The target is a heavy-metal-associated domain-containing protein from Actinomycetes, and the sequence here may be a single domain of it. The site spans two helices and the loop and strand that follow the first of them, a surface where small alanines and threonines lie among charged residues.

The target sequence: MCASCETGSAQTASAASESRQFSVAGMSCQPCATKVDTAVRAVAGVTDVRVDLSAGRITVAGNADENQIRAAVTDAGYRITTP

The starting design, a 94-residue minibinder: SPYLRRRLKRAFRRLLRRRRKRVSEELINEFIDILAVALRMIRYNYPRPSRAARRRIHYVIHAIADNLGREMKRVMTHEFKEELTDDFLRILYN

Predicted starting complex, target first:
């Protein structure tokens, strides 16, 4: 029995990419999520946006400026509540 | 702004009419409401009209259409998106 082989099963490493999570107050419905998603996609440097509606969070991929992400969420009518 | 949304909606309706496409008024309003927010951010991030600004406008038009579903996606053919992008670029920077 090869215990080291078994315990060393290749862990699927998620592809390394920069992403940041933000909590968004007031985003509790699908139309709200669409508005936030597309407003954030308008920010230079954003490559992807994922919305977790149940958690009220968004995940933003890319090297966009955080202040611009925050401004986009505010313009959409919502507020980022994390630092 | 109400002024920006009105101009965008007028241009969208004009293109729909010219291309003989039909979209419910509710979907038009939803598309424009979402788009206006995105375009304000584009205007802030790209202060001057440019190919990069145009690409970002095109990108957000595509993303909104995907989110709004089959009726909107059916209208948003390649040629329609290209024309709409050009119209919105002109409106955003004039």

All structures and outcomes here are a structural model's predictions, plausible but never checked by measurement. The binder meets the target mainly through its second and third helices. Each mutant is compared with the reference, meaning the best design so far.

What happens with R56K? The binder's R56, in the third helix, hydrogen-bonds to the backbone of target R41 and V46 and rests against target A42. Predicted binding is reduced. Lysine keeps those contacts and also reaches the backbone of target V43, while binder Y44 loses touch with target Q68. The local contacts do not explain the decline.

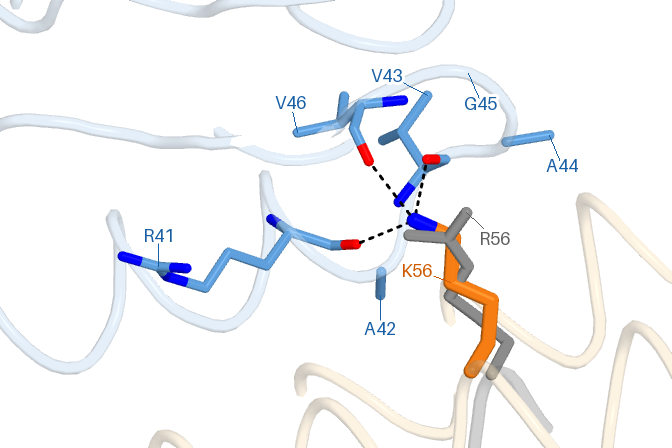
R56K beside target R41, A42, V43 and V46, with the old side chain gray, the new one orange and the target's residues blue. In every panel, a dashed line is a polar contact in that particular model; some don't hold up in repeat predictions, and the text doesn't count them.

How does V60A fare, one turn along the same helix, where the binder's valine sits against target A42? This change is predicted to be very damaging, and the mutant cannot be placed reliably on the target. Alanine probably leaves empty a space that valine's two methyl groups fill.

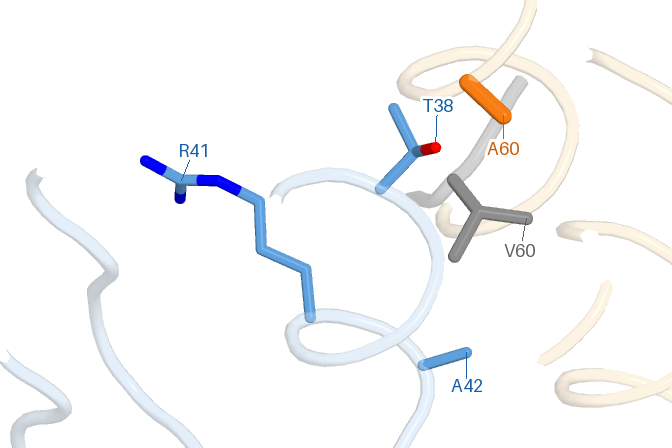
V60A with target T38, R41 and A42.

What about N45I, at the end of the second helix? The binder's asparagine lies against target V43 and A44 and hydrogen-bonds to the backbone of the latter. Predicted affinity decreases sharply, with no convincing bound arrangement. An isoleucine side chain cannot form that hydrogen bond, which is a likely cause.

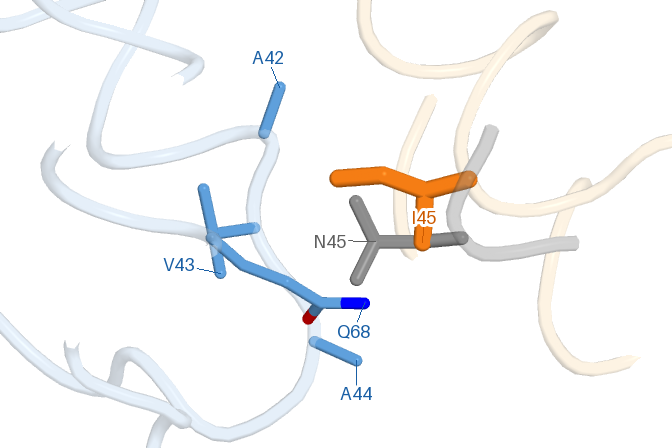
N45I with target A42, V43, A44 and Q68.

Does E30N make a difference? This glutamate in the binder's second helix only grazes target P31. Predicted binding is essentially unchanged, and the starting design remains the reference. Asparagine makes no lasting contact with the target, suggesting that the charge at this outlying position matters little.

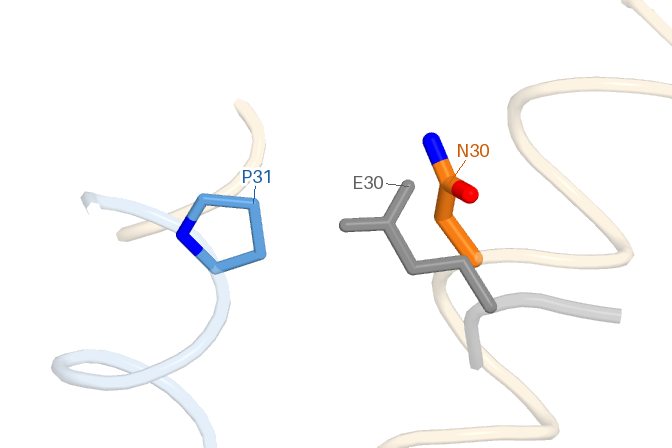
E30N near target P31.

What does Y44R do in the binder's second helix, where tyrosine leans on target Q68? It is predicted to be advantageous, and this mutant becomes the reference. Arginine forms a salt bridge with target D75. Binder V37 and V60 gain contact with target K35 and R41, respectively, while binder N45 stops resting against target A44. Pairing a positive side chain with the acidic D75 plausibly offers more than the aromatic contact did.

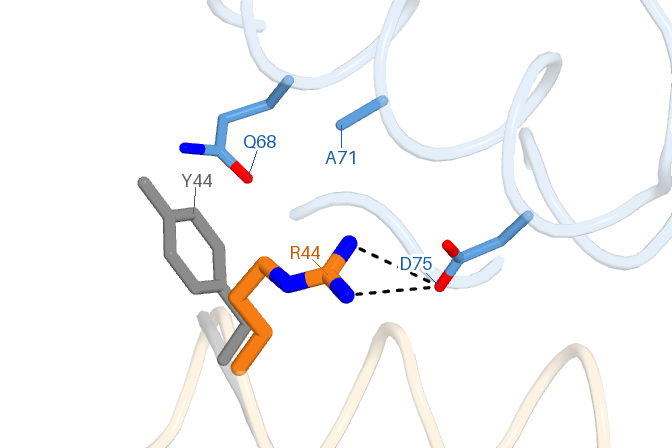
Y44R with target Q68, A71 and D75.

And R56M? It puts a long, uncharged side chain where the binder's arginine touches target A42 and bonds to the backbone of target R41 and V46. Predicted binding is greatly reduced, and no dependable complex emerges. Methionine has no side-chain donors for backbone carbonyls, which may account for part of the loss.

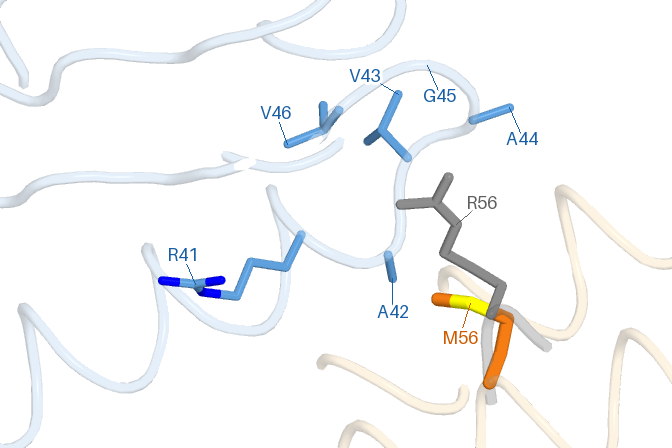
R56M beside the target stretch from R41 to V46.

How does R56K behave now that the binder carries R44? The arginine being replaced still holds the backbone of target R41 and V46 and touches target A42. Here the change is predicted to be severely harmful. Yet lysine again bonds to the backbone of target R41, V43 and V46 and meets A42, and binder N45 settles back against target A44. These contacts give no explanation, although arginine's broad, flat guanidinium group may offer better bonding geometry than a single amino group.

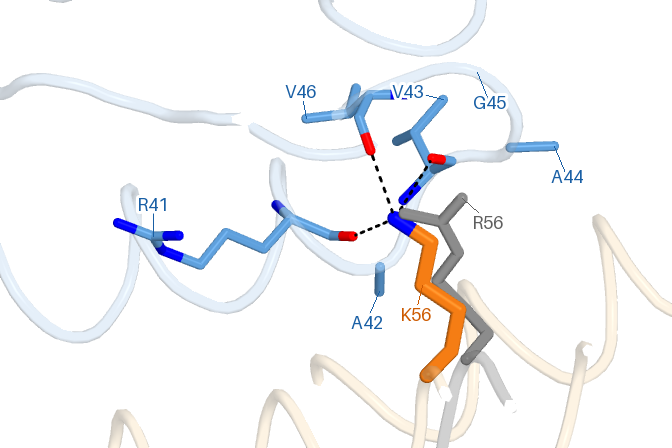
R56K with target R41, A42, V43 and V46.

What follows from N45L? In the current reference, the binder's asparagine hydrogen-bonds to target Q68 and to the backbone of target A44. There is a large decrease in predicted affinity, and the binder's placement becomes uncertain. Leucine is close to asparagine in size but, like isoleucine, has no polar group, so both results point to a need for the amide's hydrogen bonds.

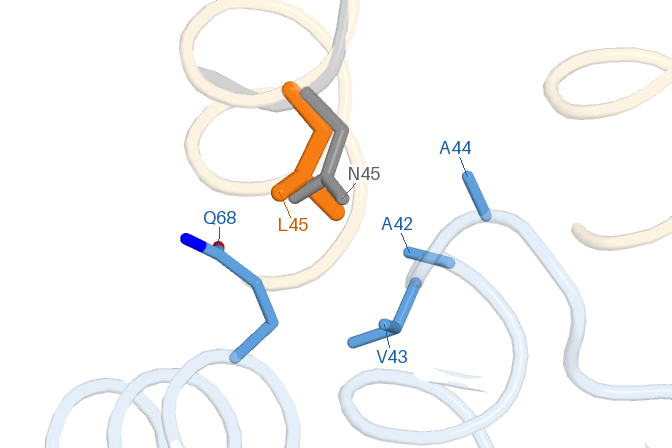
N45L laid onto the earlier design's pose, with target A42, V43, A44 and Q68.

Where does I64A lead, shortening a side chain in the binder's third helix that presses on target T38? Predicted binding is greatly improved, and the change joins Y44R in the reference. Alanine itself hardly reaches the threonine, but binder A38 and V60 now both lie against it. The bulkier isoleucine may have been holding its neighbours away from the target helix.

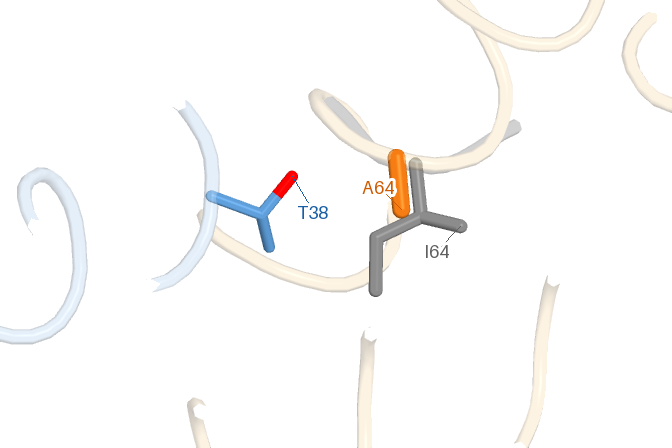
I64A beside target T38.

What of A63I next door, where the binder's alanine only brushes target R41? The mutant's predicted affinity decreases. Isoleucine makes fuller contact with that arginine, but binder Y59 loses a hydrogen bond to the backbone of target T47. The extra bulk seems to disturb a neighbouring interaction worth more than the one it adds.

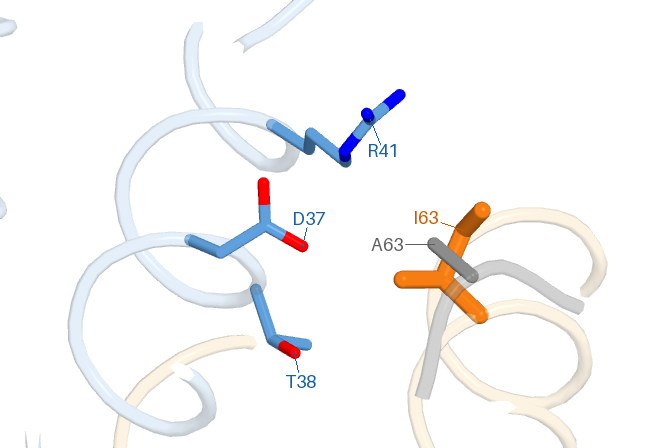
A63I with target D37, T38 and R41.

How is I34F received? The binder's isoleucine, in the second helix, lies across target T34, K35 and T38. The change is predicted to be harmful. Phenylalanine touches the same residues, but binder V60 comes away from target T38. Perhaps the larger ring props the helices apart and undoes some of their close fit.

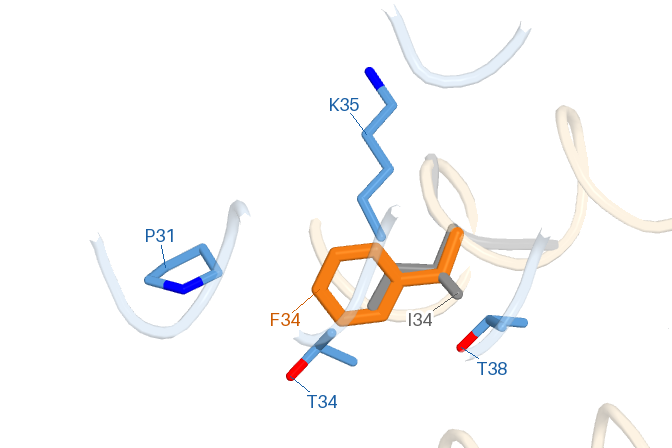
I34F with target P31, T34, K35 and T38.

What comes of M41V, also in the second helix, where the binder's methionine contacts target A71 and A72? Predicted affinity increases, so the reference now carries M41V/Y44R/I64A. Valine touches target A42, V43, A72 and D75, and binder N45 gains contact with target V43. A compact, branched side chain appears to nestle between the two target helices, whereas methionine engaged only one.

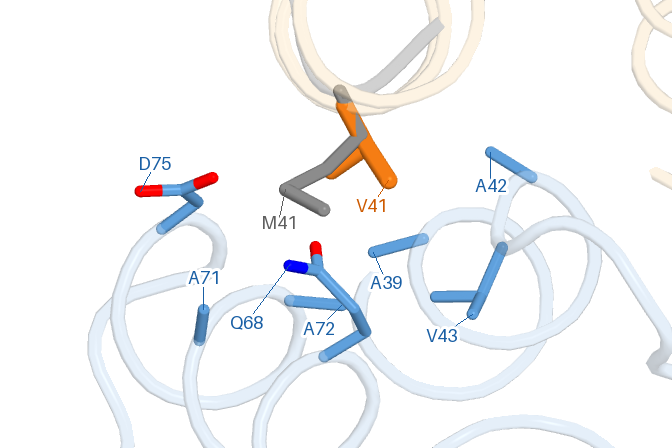
M41V with target A42, V43, A71, A72 and D75.

Does R44K alter anything, given that the binder's arginine forms a salt bridge with target D75? It is predicted to be tolerated, with no clear gain, and the reference keeps arginine. Lysine preserves the bridge, although binder V41 loses contact with target D75 and binder N45 loses its hydrogen bond to target Q68. The positive charge is probably what counts at this position.

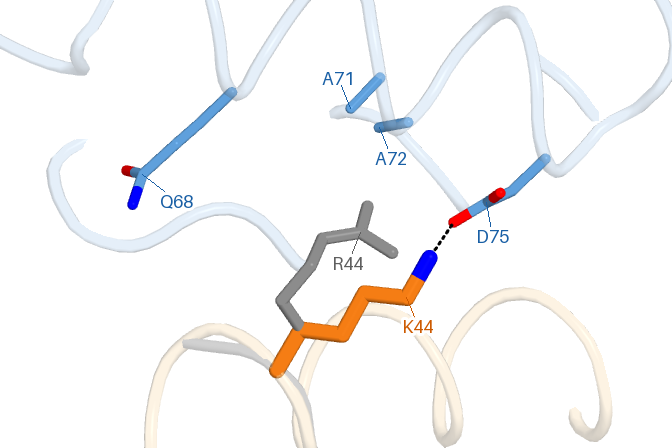
R44K with target Q68, A71, A72 and D75.

What does R56M do in this reference, where the binder's arginine bonds to the backbone of target R41, V43 and V46 and lies on A42? It is predicted to be damaging, though less so than before. Methionine retains only the contact with target A42. Binder Y59 also loses its bond to the backbone of target T47, and binder V60 parts from target R41. The better fit elsewhere may cushion the loss of arginine.

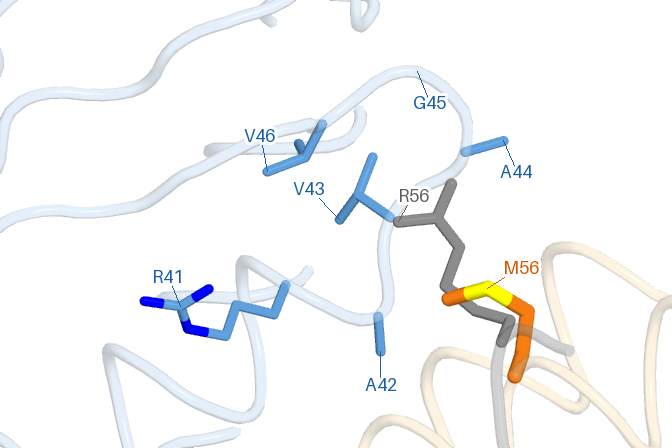
R56M with target R41, A42, V43 and V46.

What if the change is V37E, in the second helix, where the binder's valine rests on target D75 and A76? Predicted binding is reduced. Glutamate lies against target K35 instead, without a salt bridge. Binder A63 gains contact with target R41, but binder V41 separates from target D75 and binder N45 from target V43. A negative charge is probably unwelcome so near the target's aspartate.

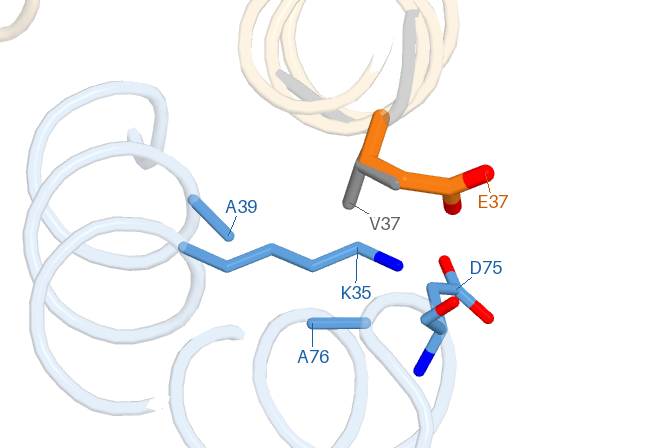
V37E with target K35, A39, D75 and A76.

How about R56Y, which sets an aromatic ring where the binder's arginine touches target A42 and bonds to the backbone of target R41, V43 and V46? Predicted affinity decreases steeply. Tyrosine keeps the A42 contact but none of those bonds. Although binder I34 gains contact with target K35, binder N45 loses its hold on target V43 and A44, including the backbone hydrogen bond. The rigid ring likely unsettles the fit along the target loop.

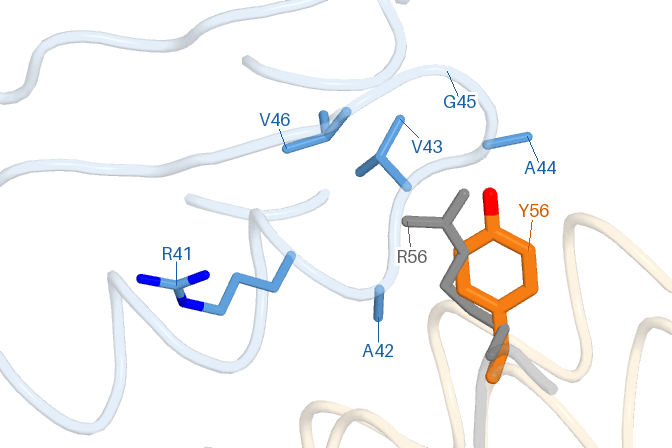
R56Y beside the target stretch from R41 to V46.

What is the effect of V60E, with the binder's valine now nestled against target T38, R41 and A42? The change is predicted to be highly damaging, leaving no trustworthy picture of the complex. Despite the nearby target arginine, glutamate would probably have to bury its charge in a snug space. Together with V60A, this suggests that both size and nonpolar character matter here.

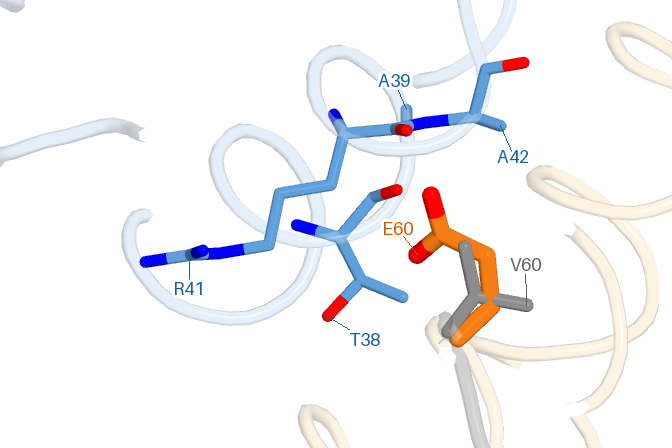
V60E laid onto the earlier design's pose, with target T38, A39, R41 and A42.

The best design of the series is therefore M41V/Y44R/I64A. Its predicted binding is greatly improved over the start, and its interface is modelled with confidence.

Its sequence: SPYLRRRLKRAFRRLLRRRRKRVSEELINEFIDILAVALRVIRRNYPRPSRAARRRIHYVIHAAADNLGREMKRVMTHEFKEELTDDFLRILYN

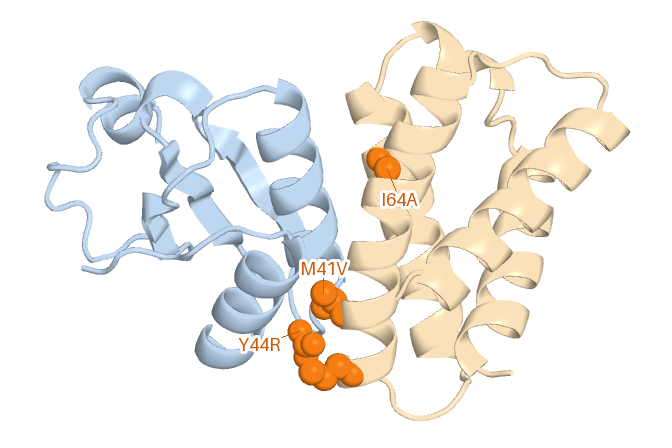
The whole final complex, with the target pale blue, the binder pale orange and the side chains that differ from the start as orange spheres.

So what does this target want from a binder? At the centre, the predictions favor compact nonpolar side chains: binder V60 against target T38, R41 and A42, binder V41 between the target helices, and binder I34 and V37 alongside. Alanine is preferred to isoleucine at binder positions 63 and 64, apparently because it lets the neighbours fit closely. Trimming has a limit, however, since alanine is a poor substitute for valine at position 60.

Around that centre, the predictions favor specific polar partners. Binder R56 and N45 hydrogen-bond to the backbone in and beside the target loop, and binder Y59, which was never varied, bonds to target R41 and T47. Binder position 44 is best served by a positive charge facing target D75, with arginine and lysine about equal, whereas position 56 prefers arginine to every replacement tried, lysine included. The changes to avoid in the binder are nonpolar replacements for N45, glutamate at 37 or 60, and added bulk at 34, 63 or 64.